Interviewer: The target is a bacterial protein called Pathogenicity locus: MKSDLLSIPGIGRTFVKDFARIGIHSISDLVGQDPSALYQSLCEVNAAEAHATSKNYLYVFRMAVYYANGGRDSTKLKWHVWKD

The starting nanobody, numbered sequentially along its chain, is: EVQLVESGGGLVQPGGSLRLSCAASGFDFSLYYMSWVRQAPGKGLEWVATINNDGSRIYYVDSVKGRFTISRDNAKKSLYLQMNSLRAEDTAVYYCARIMGGGPGEDALKYISHRGQGTLVTVSS

All structures and binding effects discussed here are computed predictions, not measurements.

What do the binder mutations Met100Leu and Ser113Asn, both in CDR3, do together?

Designer: They are predicted to diminish binding. Met100 lies against the target's Ile22, Ser41 and Val45, while Ser113 only grazes its Glu44. The variant cannot be placed reliably on the target, and this trial does not separate the two mutations. The starting design remains the incumbent.

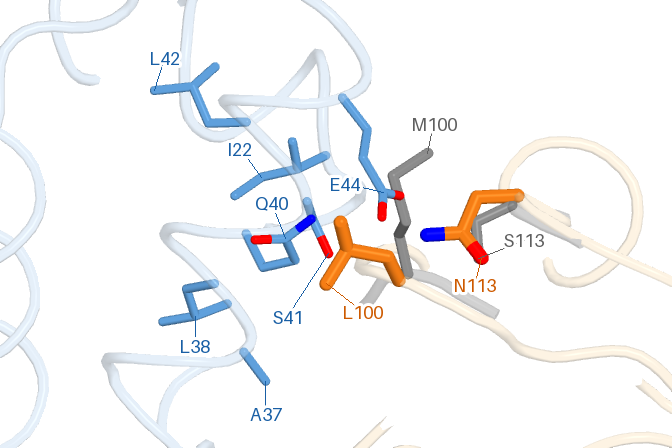
Met100Leu and Ser113Asn are overlaid on the earlier pose, with old side chains gray, new ones orange and target residues, including Ile22, Ser41 and Glu44, blue. Dashes in these pictures mark polar contacts in a single prediction; some don't hold up in repeat predictions, and the text doesn't count them.

Interviewer: What about Leu31Tyr, in CDR1?

Designer: It is predicted to diminish binding sharply, so leucine stays. Leu31 rests against the target's Asp34. Tyrosine yields no dependable pose, so I can only infer that its ring is too bulky there.

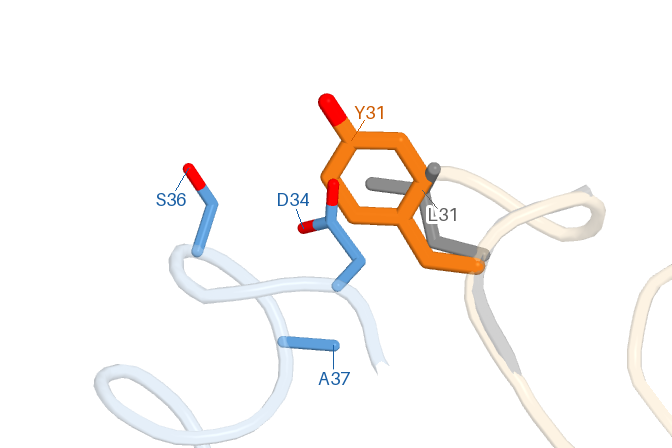
Leu31Tyr is overlaid on the earlier pose beside target residues Asp34, Ser36 and Ala37.

Interviewer: And Tyr33Gln, in the same loop?

Designer: That mutation is predicted to diminish binding and is dropped. Tyr33 only brushes the target's Val31 and Gln33, yet with glutamine the binding mode becomes uncertain. An aromatic ring may help support the loop.

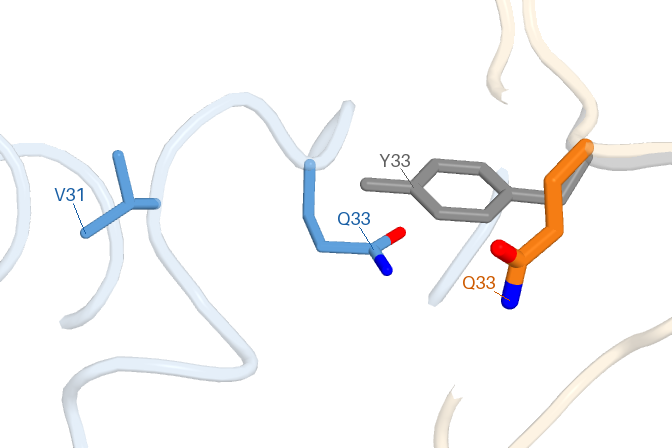
Tyr33Gln appears on the earlier pose with target residues Val31 and Gln33.

Interviewer: How does Leu31Ile fare?

Designer: It is predicted to boost binding greatly, making this the incumbent. Where leucine meets only the target's Asp34, isoleucine also reaches Ser36 and Ala37. The two side chains are the same size, but isoleucine branches closer to the backbone, which seems to suit this patch.

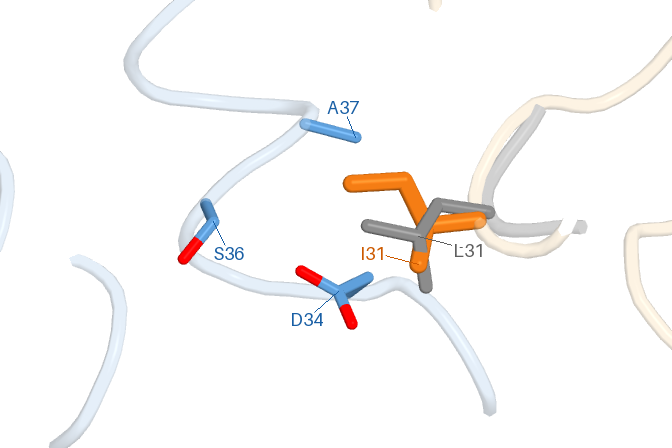
Leu31Ile is shown with target residues Asp34, Ser36 and Ala37.

Interviewer: What happens with Ser113Tyr, in CDR3?

Designer: Binding is predicted to diminish steeply, and serine is kept. Ser113 sits at the edge of contact with the target's Glu44. The variant has no trustworthy pose, but a large ring might disturb the salt bridge between that glutamate and the binder's Arg98.

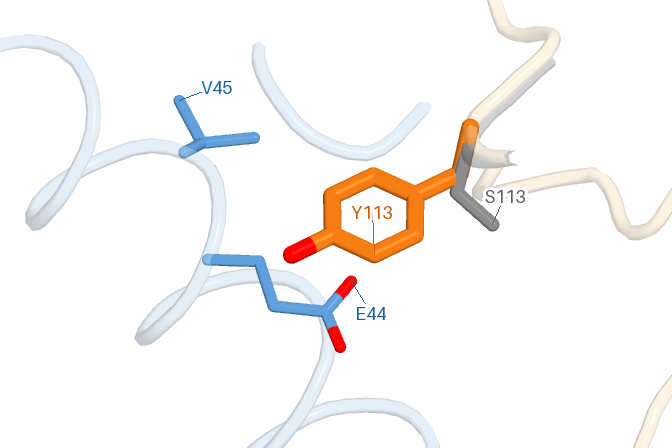
Ser113Tyr is laid onto the earlier pose near target residues Glu44 and Val45.

Interviewer: Back in CDR1, what does Ile31Arg do?

Designer: It is predicted to diminish binding severely, so the incumbent stands. Isoleucine fits against the target's Asp34, Ser36 and Ala37, while arginine's placement is unresolved. Despite the negative charge nearby, a long, flexible cation may be a poor substitute for compact packing.

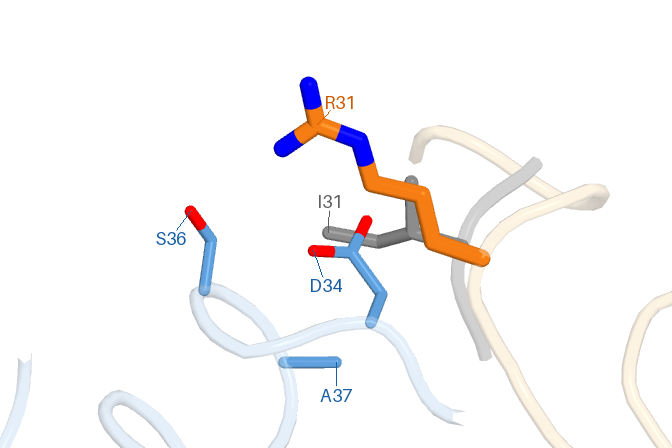
Ile31Arg is drawn beside target residues Asp34, Ser36 and Ala37.

Interviewer: And Pro104Ile, in CDR3?

Designer: This one is predicted to boost binding and is carried forward. Neither residue keeps a steady contact with the target, and the binder's Arg57 loses a hydrogen bond to the backbone of target Val31. The contacts don't explain the gain, though removing proline's rigid ring might let the loop settle differently.

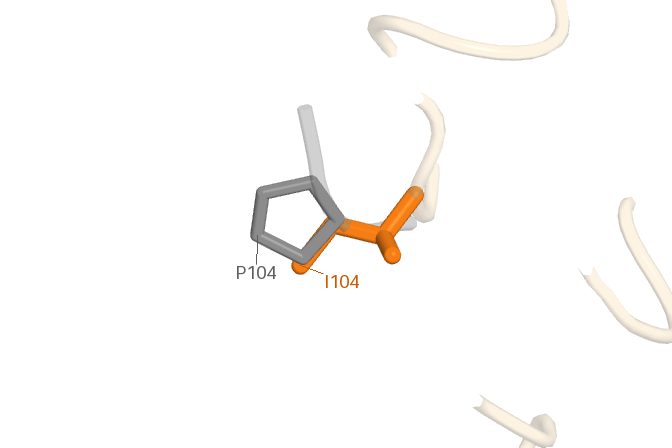
Pro104Ile is shown with no target residue near enough to draw.

Interviewer: What comes of pairing Tyr33Gln in CDR1 with Tyr111Asn in CDR3?

Designer: The pair is predicted to diminish binding greatly, so both tyrosines stay. In the incumbent, Tyr33 hydrogen-bonds to the target's Val31 backbone and leans on its Gln33. Tyr111 bonds to the target's Ala20 backbone and covers its Ile22, Gly23 and His25. Smaller amides probably cannot replace those rings, but the variant has no reliable pose, and each mutation's share is unclear.

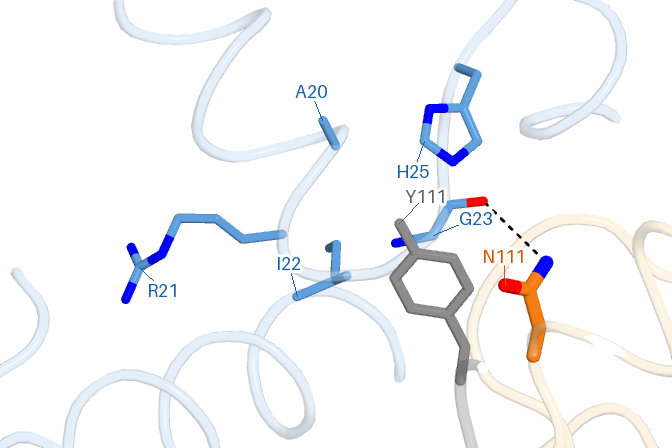
Tyr111Asn is shown with target residues including Ala20, Ile22, Gly23 and His25.

Interviewer: How about Tyr32Phe, in CDR1?

Designer: It is predicted to boost binding, and it joins the incumbent. Tyrosine contacts the target's Ala37, and phenylalanine keeps that contact while adding Gln40 on the same helix. Shedding the hydroxyl may let the ring sit more snugly.

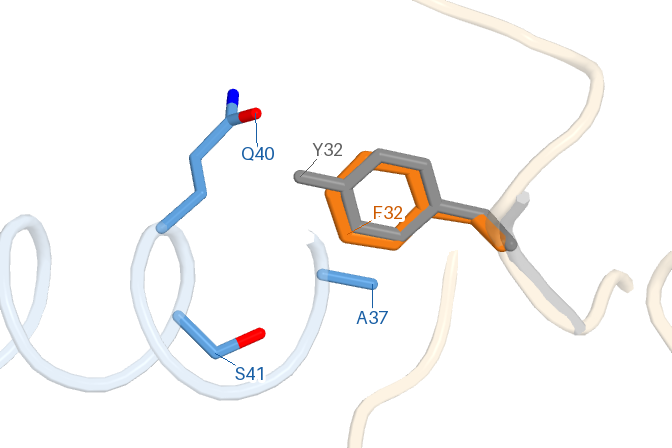
Tyr32Phe is drawn with target residues Ala37, Gln40 and Ser41.

Interviewer: What does Met100Leu do alone?

Designer: It is predicted to diminish binding sharply, so methionine stays. Leucine still meets the target's Ile22 and Ser41 but loses Val45, suggesting that methionine's longer, unbranched chain supplies the reach. The target's His25 also trades its hydrogen bond with the binder's Tyr111 for one with the binder's Asp107.

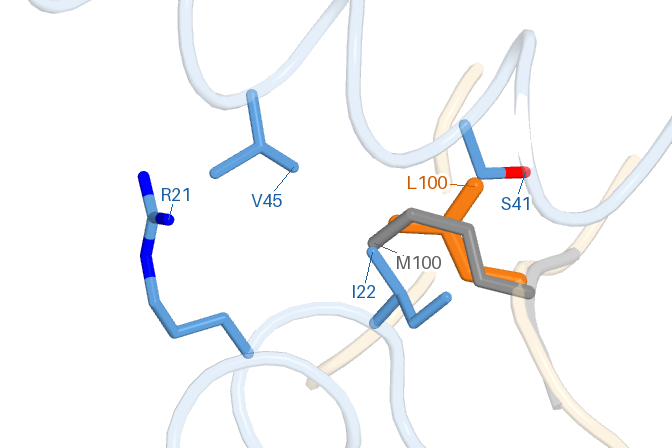
Met100Leu appears among target residues Arg21, Ile22, Ser41 and Val45.

Interviewer: And the CDR3 mutations Arg98Gln and Tyr111Gln?

Designer: Together they are predicted to diminish binding severely, and neither is kept. Arg98 forms a salt bridge with the target's Glu44, which neutral glutamine cannot reproduce. Tyr111 provides ring packing and hydrogen bonds to the target's His25 and Ala20 backbone. The variant's pose is uncertain, and either mutation or both could be responsible.

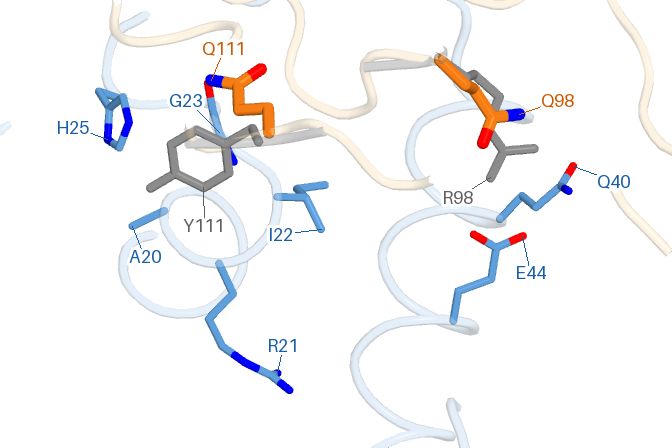
Arg98Gln and Tyr111Gln are overlaid on the earlier pose with target residues including Ala20, His25 and Glu44.

Interviewer: What about Tyr33Trp in CDR1 with Gly103Ala in CDR3?

Designer: That combination is predicted to boost binding and becomes the incumbent. Tryptophan only skims the target's Gln33, where tyrosine packs more fully, and position 103 has no lasting target contact before or after. The binder's Gly101 also loses its backbone hydrogen bond to target Gln33, and Tyr111 its packing against target His25. These changes don't account for the gain, and neither mutation can be credited alone.

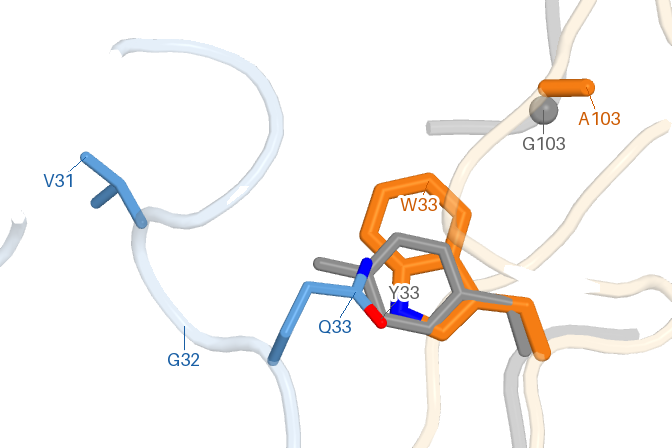
Tyr33Trp and Gly103Ala are shown with target residues Val31, Gly32 and Gln33.

Interviewer: How does the Met100Tyr trial go?

Designer: Tyrosine is predicted to diminish binding greatly and is set aside. It touches the same target residues as methionine, Ile22, Ser41 and Val45, so the contacts offer no explanation. Perhaps methionine adapts to this surface better than either a rigid ring or branched leucine.

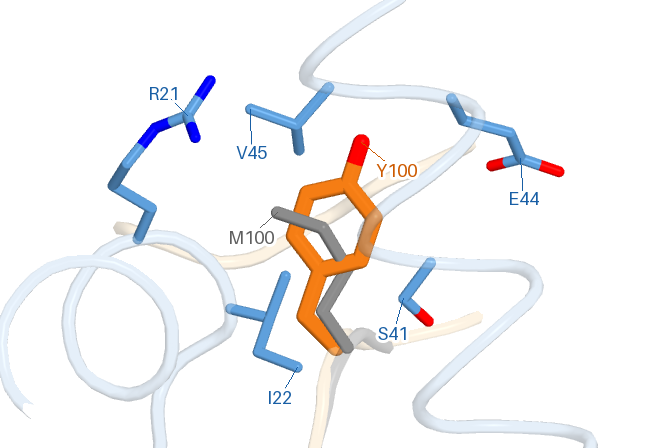
Met100Tyr is drawn with target residues including Ile22, Ser41 and Val45.

Interviewer: What does Ile31Leu do in this background?

Designer: It is predicted to diminish binding, leaving the incumbent unchanged. Leucine keeps the target's Asp34 but gives up Ser36 and Ala37, consistent with the earlier comparison of these isomers.

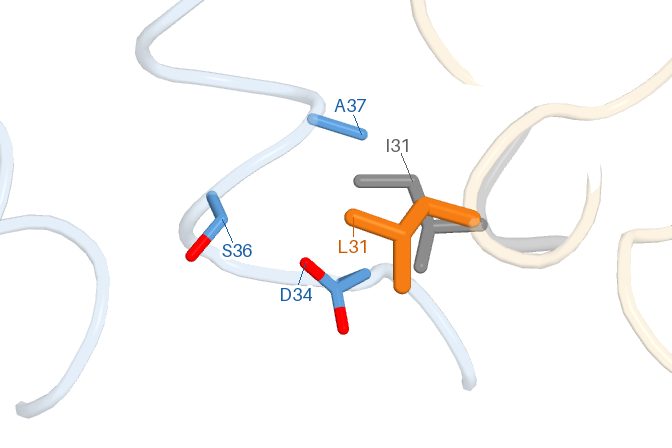
Ile31Leu appears beside target residues Asp34, Ser36 and Ala37.

Interviewer: And Ile31Gly in CDR1 together with Gly102Ser in CDR3?

Designer: They are predicted to boost binding, and both are carried forward. Gly31 surrenders isoleucine's packing, retaining only faint contact with the target's Asp34 and Ala37. But where Gly102 hardly reaches target Gln33, Ser102 hydrogen-bonds to it. Ser102 also pairs backbone to backbone with target Gly23, rests against target Asp29 and bonds to that residue's backbone.

Elsewhere, the binder's Asn53 gains a hydrogen bond to the target's Gly32 backbone, and Gly101 regains its bond to target Gln33. The binder's Asp28 comes near the like-charged target Asp34. The new CDR3 contacts plausibly outweigh the costs, although neither mutation is tested alone.

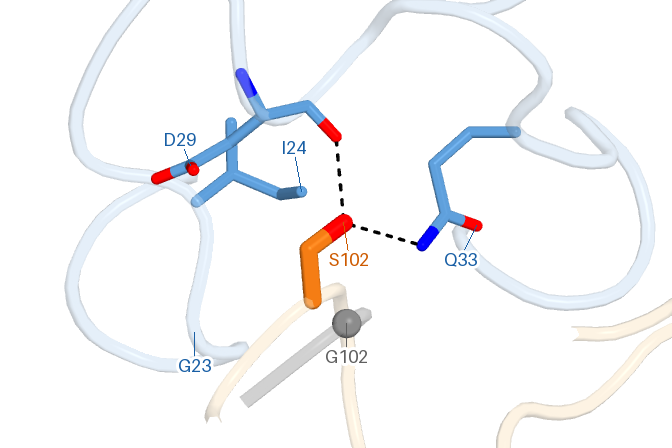
Gly102Ser is shown with target residues Gly23, Ile24, Asp29 and Gln33.

Interviewer: What follows from Ser102Ala?

Designer: It is predicted to leave binding about the same, so the incumbent keeps serine. Alanine preserves the backbone bond to target Gly23 and the packing against target Asp29, but loses the hydrogen bonds to the target's Gln33 and Asp29 backbone. That suggests backbone pairing and a small side chain's fit matter more than the hydroxyl.

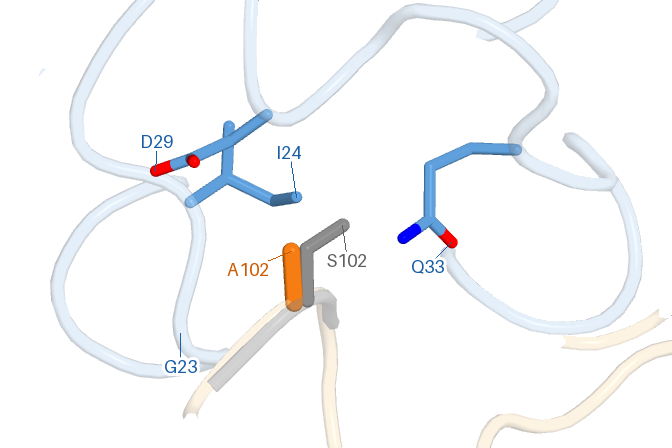
Ser102Ala is drawn beside target residues Gly23, Ile24, Asp29 and Gln33.

Interviewer: What about Arg98Gln with Ser113His, both in CDR3?

Designer: Binding is predicted to diminish steeply, and both are discarded. Arg98 pairs with the target's Glu44, which Ser113 lightly touches. No reliable pose emerges for the variant, so the lost charge and the added bulk both remain possible causes.

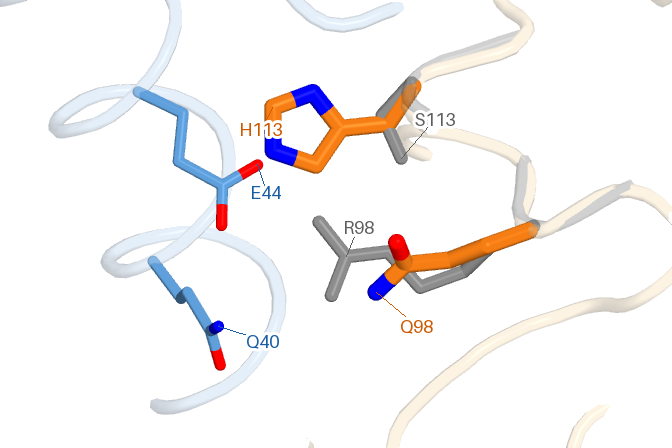
Arg98Gln and Ser113His are laid onto the earlier pose near target residues Gln40 and Glu44.

Interviewer: Which design ranks best overall?

Designer: The one carrying Leu31Gly, Tyr32Phe, Tyr33Trp, Gly102Ser, Gly103Ala and Pro104Ile. Together these are predicted to boost binding greatly over the start, with a confidently modelled interface.

Its sequence is: EVQLVESGGGLVQPGGSLRLSCAASGFDFSGFWMSWVRQAPGKGLEWVATINNDGSRIYYVDSVKGRFTISRDNAKKSLYLQMNSLRAEDTAVYYCARIMGSAIGEDALKYISHRGQGTLVTVSS

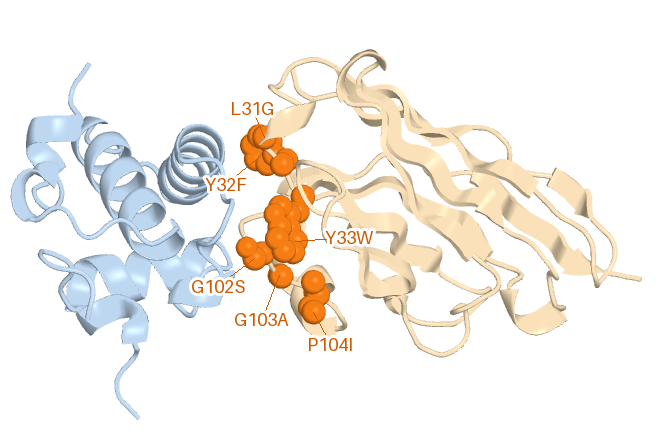
The final complex has the target in pale blue and the binder in pale orange, with side chains that differ from the start as orange spheres.

Interviewer: What does this target want from a binder?

Designer: The predictions favor an interface carried by CDR3: a positive Arg98 facing target Glu44, a flexible Met100 spanning target Ile22, Ser41 and Val45, and a Tyr111 that both packs and hydrogen-bonds around target Ala20 and His25. Small residues at binder positions 101 and 102 pair their backbones with target Ile22 and Gly23. In CDR2, Asn53 and Arg57 add bonds to the target's backbone at Gly32 and Val31.

In CDR1, they favor phenylalanine at 32 and an aromatic at 33. At 31, isoleucine outranks leucine, while glycine is supported only alongside the change at 102. Ile104 in CDR3 is also favored without steady target contact. They argue against tyrosine or arginine at 31, leucine or tyrosine at 100, bulk at 113, and combinations that replace Arg98 or Tyr111 with neutral amides.